Biochemist: A phenylalanine sits in a loop of our target, a bacterial addiction module antidote protein, with nanobody side chains gathered around it.

The target is: MTEKIKISALPEFDASELLGSEEDIAAYLTTVLEENDPALLAAALGDIARARGMSQVAKDAGIAREALYKALRPGSEPRFETISRVCAALGVRLVAQPLHPAD

The starting nanobody is: EVQVVESGGGLVQPGGSLRLSCAASGFTPGFRIFGMAWYRQAPGNQHERVAIIRLSGSTDYRDSVKGRFTISRDNAKNTGYLQMNSLKSEDTAVYYCATIAGSGANVGGADAYWGQGTQVTVSS

The two are predicted to dock like this:
Amino acid sequence: MTEKIKISALPEFDASELLGSEEDIAAYLTTVLEENDPALLAAALGDIARARGMSQVAKDAGIAREALYKALRPGSEPRFETISRVCAALGVRLVAQPLHPAD
Amino acid sequence: EVQVVESGGGLVQPGGSLRLSCAASGFTPGFRIFGMAWYRQAPGNQHERVAIIRLSGSTDYRDSVKGRFTISRDNAKNTGYLQMNSLKSEDTAVYYCATIAGSGANVGGADAYWGQGTQVTVSS
């Protein structure tokens, strides 16, 4: 039997489905930080902010919406203060761990 | 270019099992798949999300498949799975895998990568 099933329109599936909780956000940021690349961090925070709502994140971080867009563009190098405010607005904080942890 | 390929579909009797696979390749080295979802579409119906698994390990399932379907992934292979047990005729559909590869600039708002679909048919 020939069955012809076509998806007539792809459903919306974007980062908001994957980055909905603080645990999901923390897991993503941890993975990105392991690459030791500040430009990736800015891009990752941008991914999260767009998924959660750029206007709301800007409000919670105390940053003008337009300034947040610019700070979180791929390749941007935002000040650490900006990174810290955005992380707090997203419900996460950064902590240090040894680069070479003991077993 | 990222590619997403589903496999494991087929014809099975009610009560049977199938395991679907979703293999992702072609993404930039150093980046991982954020998570994975399975969607399905039956003839004459709208698409629906069946299951999702996130980087944190958290999962969600459509109510009609809870307890029967299990989503999982193997990060080392960039592959996800949908184990489908106790299959019913209403599970008949084309199953699509979708994923997001993160940390790149995504322009235009189309962030997901979709497979071509694999047919699952549950009939006597």
């Amino acid at each position: 039997m020939t069955e012809k099933i076509k998806i007539s329109a792809l459903p919306e599936f974007d980062a908001s489905e994957l980055l909905g909780s603080e645990e999901d956000i923390a897991a993503y940021l941890t993975t990105v930080l392991e690459e030791n690349d500040p430009a990736l961090l800015a891009a990752a925070l941008g991914d999260i902010a767009r998924a959660r709502g750029m206007s709301q994140v800007a409000k919670d971080a105390g940053i003008a919406r337009e300034a947040l867009y610019k700070a979180l563009r791929p390749g941007s190098e935002p000040r650490f203060e900006t990174i810290s405010r955005v992380c707090a607005a997203l419900g996460v904080r950064l902590v240090a761990q040894p680069l070479h942890p003991a077993d | 270019e990222v590619q997403v390929v589903e496999s494991g579909g087929g014809l099975v009797q009610p009560g049977g099992s199938l395991r679907l696979s979703c293999a992702a390749s072609g993404f930039t080295p150093g980046f991982r798949i954020f998570g994975m979802a399975w969607y399905r579409q039956a003839p004459g119906n709208q698409h629906e999300r069946v299951a999702i698994i996130r980087l944190s390990g958290s999962t969600d399932y459509r109510d009609s498949v809870k307890g029967r379907f299990t989503i999982s992934r193997d990060n080392a292979k960039n592959t996800g799975y949908l184990q489908m047990n106790s299959l019913k005729s209403e599970d008949t559909a084309v199953y699509y895998c979708a994923t997001i590869a993160g940390s790149g600039a995504n322009v235009g708002g189309a962030d997901a990568y979709w497979g071509q679909g694999t047919q699952v048919t549950v009939s006597s």

How do they meet?

Structural biologist: Every structure and outcome here comes from computational prediction of the interface, with nothing measured. Numbering is sequential along each chain, rather than by antibody convention. That phenylalanine is target F13, surrounded by binder A37, Y39, I52, A98, I100, A112 and W114. Nearby, CDR1 and CDR2 reach a target helix bearing D24 and Y28.

Biochemist: The first candidate combines I52Y in CDR2 and A112I in CDR3. Both original residues touch target F13, and I52 also meets E17 and L18. What happens?

Structural biologist: Predicted binding is about the same. Y52 keeps only F13, while in a shifted pose I112 pairs its backbone with target I5 and contacts I7 and L10. Gains and losses may cancel, so the start remains the working design.

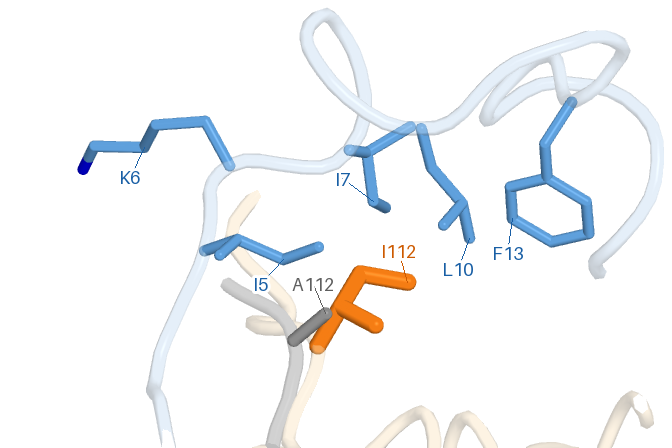
A112I near target I5, I7 and L10, with the old binder overlaid on the new pose; the old side chain is gray, the new orange and the target blue. In every panel, a dashed line is a polar contact in that particular model; the text follows the consensus of the predictions, so the two can differ.

Biochemist: Suppose A112I, beside target F13, comes with D111Y, where the aspartate has no steady partner?

Structural biologist: Again, expect a comparable binder. The pose moves, Y111 lies along target K4, I5 and K6, and I112 pairs with I5. Binder A37 and Y39 lose contacts around the F13 loop, possibly offsetting this.

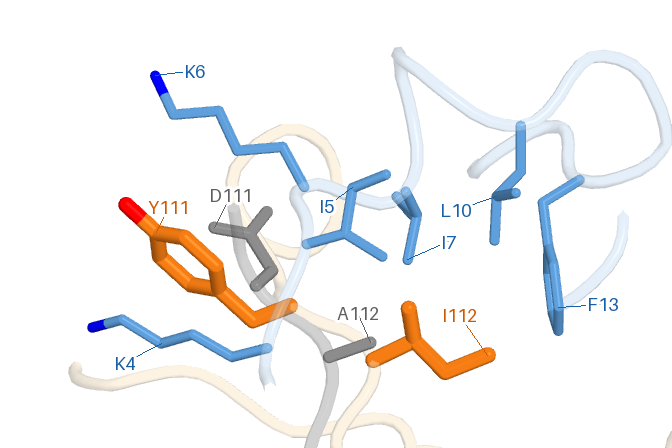
A112I and D111Y near target K4, I5 and K6, with the old binder overlaid on the new pose.

Biochemist: What about S103G, at a CDR3 serine that grazes target L40 and D47?

Structural biologist: It is expected to be neither stronger nor weaker. G103 makes a backbone hydrogen bond to D47 as the pose adjusts, without evident benefit.

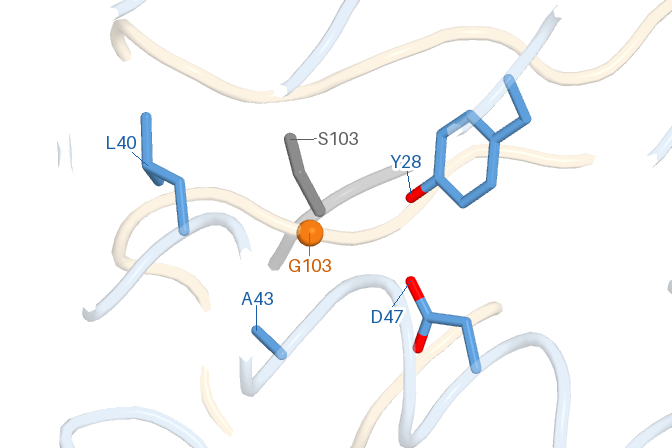
S103G beside target L40 and D47.

Biochemist: Binder S56 touches target E23 and hydrogen-bonds to D24, while binder I100 rests on F13, D14 and L18. How do S56R and I100L fare?

Structural biologist: This candidate is expected to be a weaker binder. Its placement is too uncertain to read contacts from. Arginine may crowd a site suited to serine, or leucine may fit differently against F13.

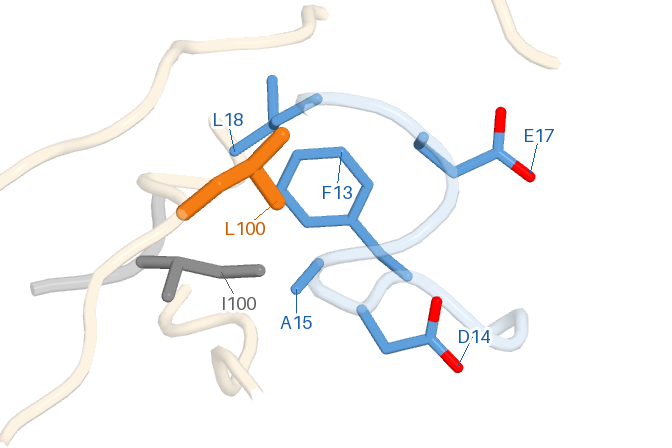
I100L near target F13, D14 and L18, with the variant overlaid on the earlier pose.

Biochemist: And F31W with G102W? In CDR1, F31 leans on target L40; in CDR3, G102 skims Y28 and D47.

Structural biologist: Expected binding hardly changes. In a shifted pose, W31 has no steady partner and W102 takes over L40, apparently trading one hydrophobic contact for another.

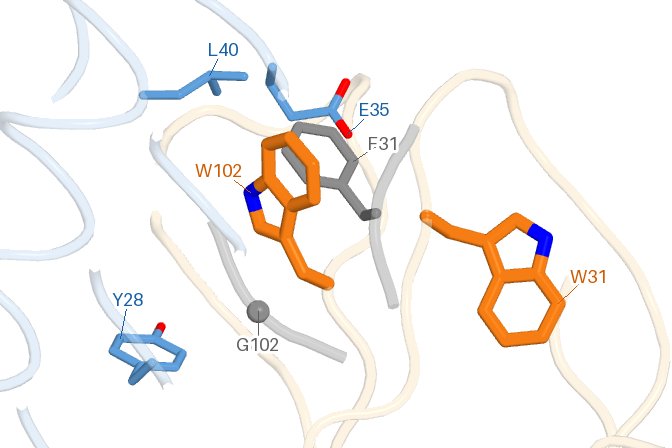
F31W and G102W with target Y28, E35 and L40.

Biochemist: Take F34I, R54E, S58D and I100V together. Binder F34 touches target Y28, and I100 the F13 patch. R54 bonds to target E17's backbone, touches L18 and salt-bridges D24, which binder S58 brushes.

Structural biologist: The prediction is a similarly strong binder. E54 and D58 put negative charge beside D24, while I34 reaches target L18, L19 and Y28, and V100 adds A15. Better packing may compensate for repulsion.

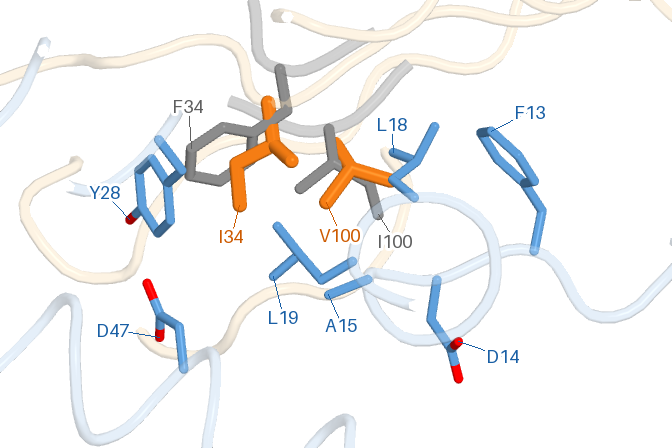
I100V and F34I among target F13, A15, L18, L19 and Y28.

Biochemist: What if that arginine bridging to target D24 takes the edit R54D, alongside A98I at a contact with target F13?

Structural biologist: A weaker binder is expected, and no reliable pose emerges. Aspartate could repel the acidic site and isoleucine could crowd F13, but their effects cannot be separated.

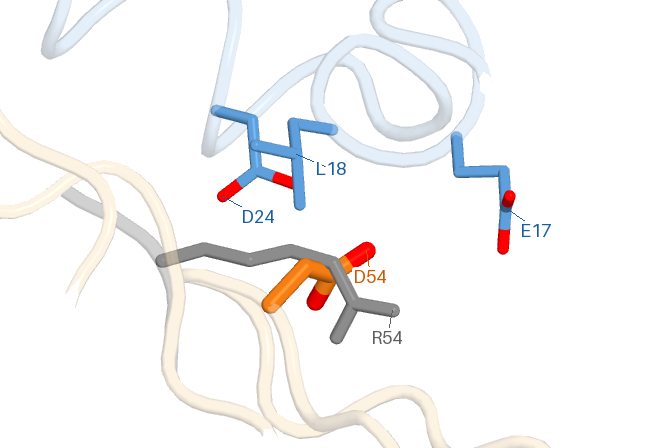
R54D near target E17, L18 and D24.

Biochemist: How about R32I in CDR1 with A105G in CDR3? The originals only graze target T31 and P74, respectively.

Structural biologist: This is expected to be a stronger binder, and becomes the working design. I32 settles against target Y28 and T31, and binder F34 gains A15, L18 and L19. G105 has no steady contact. Improved hydrophobic packing is plausible, though either edit could contribute.

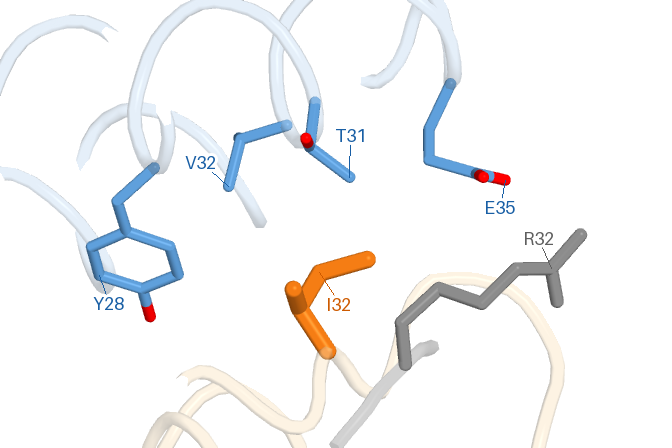
R32I beside target Y28, T31 and V32.

Biochemist: With binder F34 now against target A15, L18, L19 and Y28, what does F34I do alone?

Structural biologist: It gives a stronger predicted binder and is carried forward. I34 keeps all those partners except A15, and binder I32 gains target V32. The smaller side chain may let CDR1 sit more snugly in this pose.

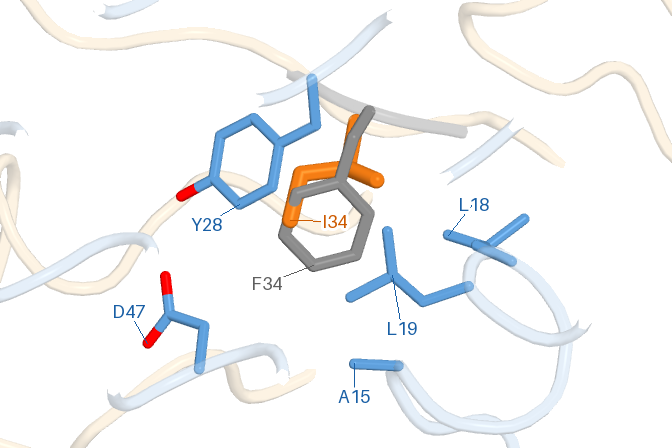
F34I among target A15, L18, L19 and Y28.

Biochemist: Next come S58W and S103G. Binder S58 brushes target D24, and S103 now hydrogen-bonds to D47 through both backbone and side chain.

Structural biologist: The pair is expected to make a weaker binder. W58 finds no steady partner, while G103 bonds to target Y28 and D47 through its backbone. Since S103G alone was neutral earlier, the bulky tryptophan is suspect, although the background has changed.

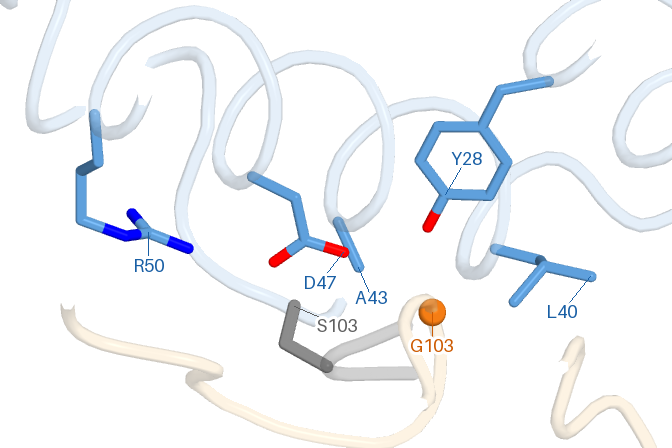
S103G near target Y28, D47 and R50.

Biochemist: What of A37F and R54L? Binder A37 touches target F13, while R54 contacts E17, L18 and D24.

Structural biologist: Expect a weaker binder. F37 reaches target L10 and F13, but L54 keeps only D24. The pose shifts, and binder I34 loses L19 and Y28. Added bulk may displace CDR1, and leucine cannot replace arginine's hydrogen bond.

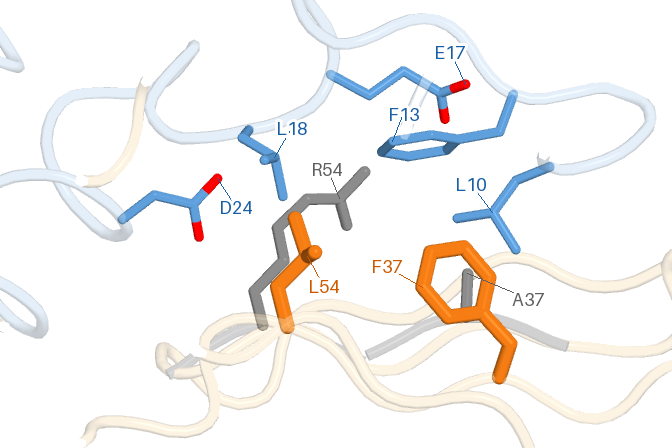
R54L and A37F with target L10, F13, E17 and D24.

Biochemist: Consider G30R, R54T, L55Y and G104A. Both glycines skim target L40, R54 bonds to E17's backbone, and L55 rests on target A27 and Y28.

Structural biologist: That candidate is expected to be a far weaker binder. R30 salt-bridges target D37, T54 bonds to D24 and Y55 to T31, while A104 makes only glancing contacts. These additions seemingly cannot repay losing the E17 bond and leucine's packing on Y28, though no edit is isolated.

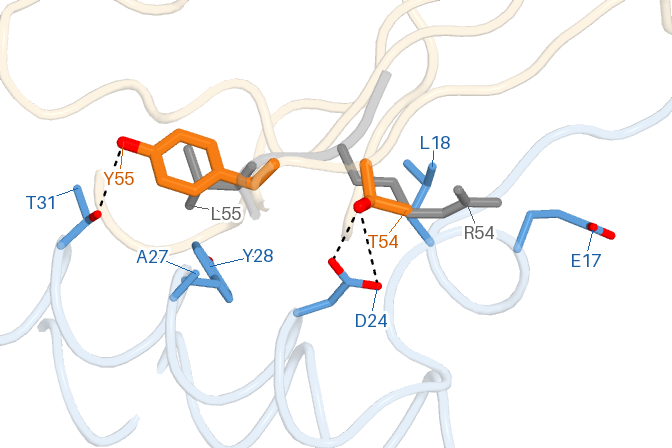
R54T and L55Y near target E17, D24, Y28 and T31.

Biochemist: Binder I52 lies against target F13 and L18. What follows from I52V?

Structural biologist: An equally good binder, roughly, is predicted. V52 only brushes L18, suggesting that close packing here is dispensable. The working design keeps isoleucine.

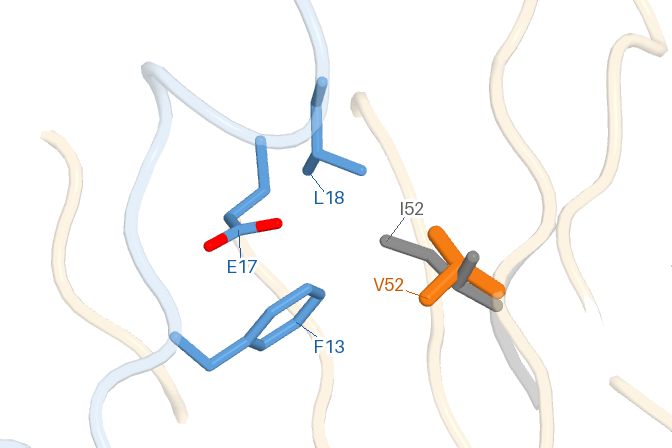
I52V beside target F13, E17 and L18.

Biochemist: Now I34F, S58R, D60S and Y113D. Binder I34 contacts target L18, L19 and Y28, S58 grazes D24, and binder D60 and Y113 lack steady partners.

Structural biologist: Together they are expected to give a stronger binder, and all enter the working design. R58 salt-bridges target D24 and hydrogen-bonds to S21; D113 touches target T2 and salt-bridges K4. F34 keeps L18 and Y28, and S60 stays unengaged. The pose shifts, taking binder A37 and Y39 off F13 and bringing V4 onto T2. Complementary charges probably help, but the returning phenylalanine cannot be judged separately.

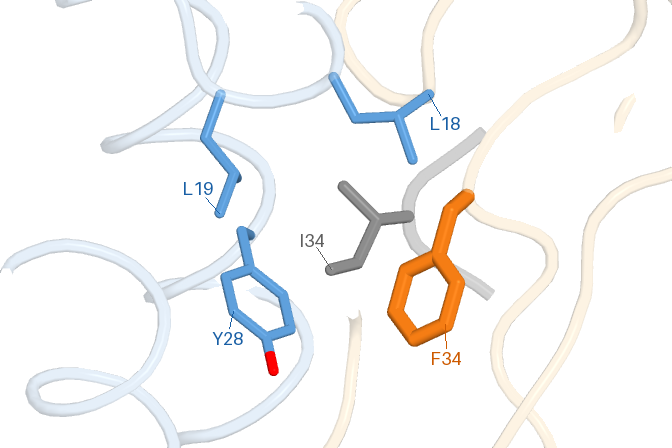
I34F with target L18, L19 and Y28.

Biochemist: What about T59A and G105A? In CDR2, T59 has no steady contact, while G105's backbone now bonds to target Y28.

Structural biologist: A much weaker binder is expected. A105 touches target A43, and the Y28 bond passes to binder G104. The contacts hardly explain so large a drop. Glycine may permit a backbone turn that alanine resists, or threonine may support CDR2.

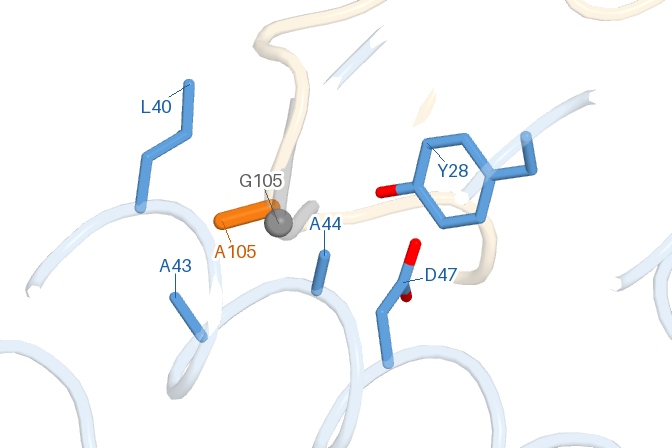
G105A near target Y28, A43 and D47.

Biochemist: And S56F with A112V? Binder S56 touches target E23 and bonds to D24; A112 now pairs with target I5's backbone and touches L10.

Structural biologist: This one is expected to be a far weaker binder. V112 keeps those contacts and adds target I7, but F56 leaves the acidic pair for A27. Binder R54 loses its D24 salt bridge, and A110 its I7 packing. Earlier candidates tolerated isoleucine at 112, so losing serine seems the likelier cause.

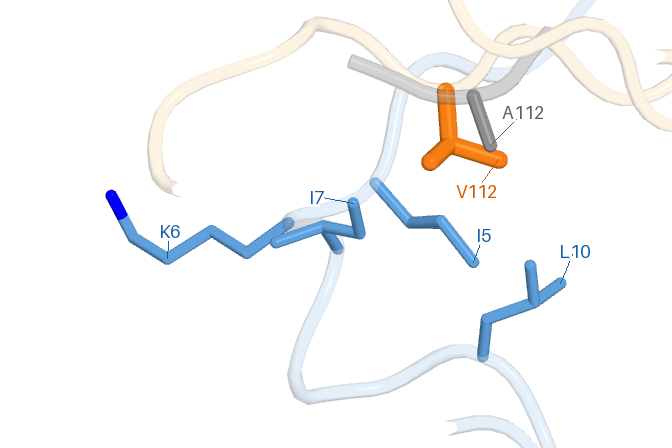
A112V beside target I5, I7 and L10.

Biochemist: How do R58K, I100D, G104E and A110E fare? R58 engages target S21 and D24, I100 covers L10 and F13, G104 skims Y28 and L40, and A110 pairs with I7.

Structural biologist: The expectation is a much weaker binder, with no dependable pose. Placing carboxylates against largely hydrophobic surfaces probably costs too much in lost hydration, although lysine's share is unknown.

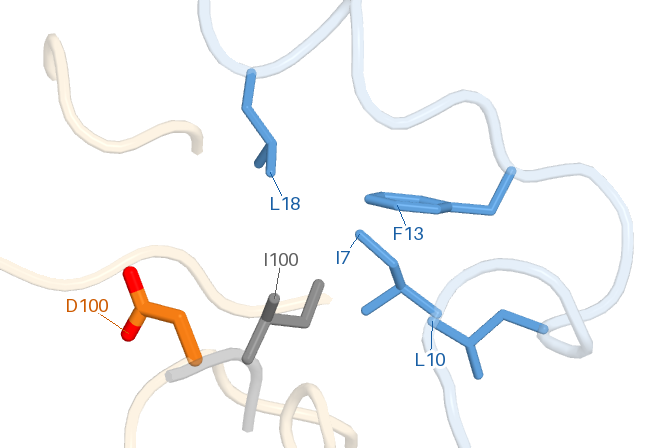
I100D near target L10 and F13, with the variant overlaid on the earlier pose.

Biochemist: Then R54N, L55Y, D111Q and D113R? R54 salt-bridges target E17 and D24, and L55 touches A27 and Y28. Both binder aspartates pair with target K4, and D111 also with K6.

Structural biologist: These are expected to leave a far weaker binder. The pose moves, N54 touches target L18 and bonds to D24, and Y55 turns to T31. Q111 and R113 have no steady partners. Losing salt bridges in both regions is a likely explanation.

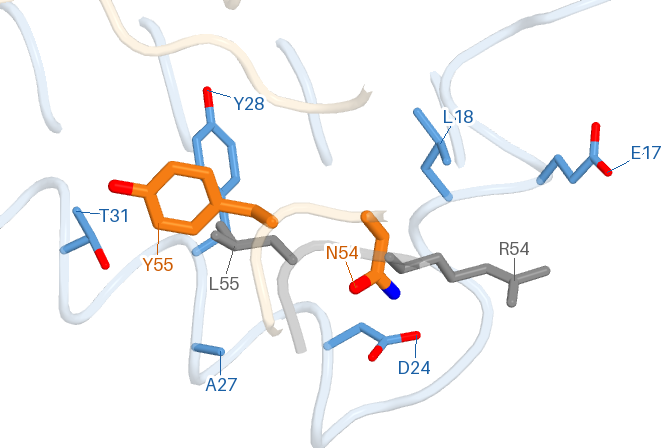
R54N and L55Y near target E17, D24, Y28 and T31.

Biochemist: Which candidate stands best overall?

Structural biologist: The working design carrying R32I, S58R, D60S, A105G and Y113D. Its modelled interface is confident, and it is expected to be a far stronger binder than the start.

Its sequence is: EVQVVESGGGLVQPGGSLRLSCAASGFTPGFIIFGMAWYRQAPGNQHERVAIIRLSGRTSYRDSVKGRFTISRDNAKNTGYLQMNSLKSEDTAVYYCATIAGSGGNVGGADADWGQGTQVTVSS

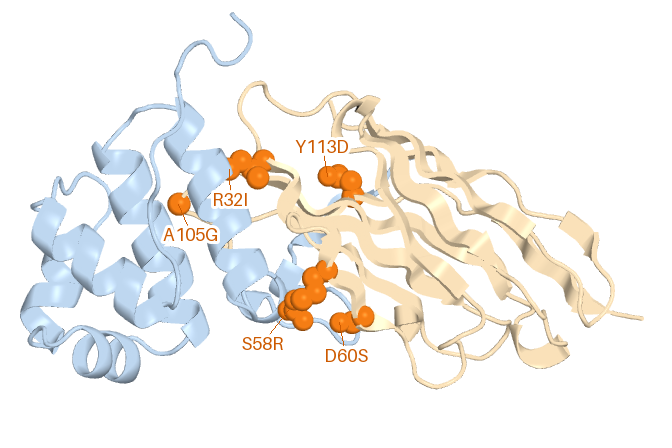
The final complex, with the target pale blue, the binder pale orange and side chains differing from the start as orange spheres.

Biochemist: So what does this target want from a binder?

Structural biologist: The predictions favor hydrophobic side chains at binder 32, 34 and 55 around target Y28, and at 100 against L10 and F13. Isoleucine or phenylalanine can serve at 34, depending on context. They also favor matched charges: binder R54 and R58, with a small polar S56, facing the acidic patch around target D24, and binder D111 and D113 facing the target's N-terminal lysines. Binder 110, 112 and 114 pair their backbones with that same target strand, while glycine suits binder 105.

They disfavor candidates that put bulk at 56, tyrosine at 55 or acids against the hydrophobic patches, or that strip away the salt bridges. Most of those edits come in groups, so the overall pattern is firmer than the verdict on any single residue.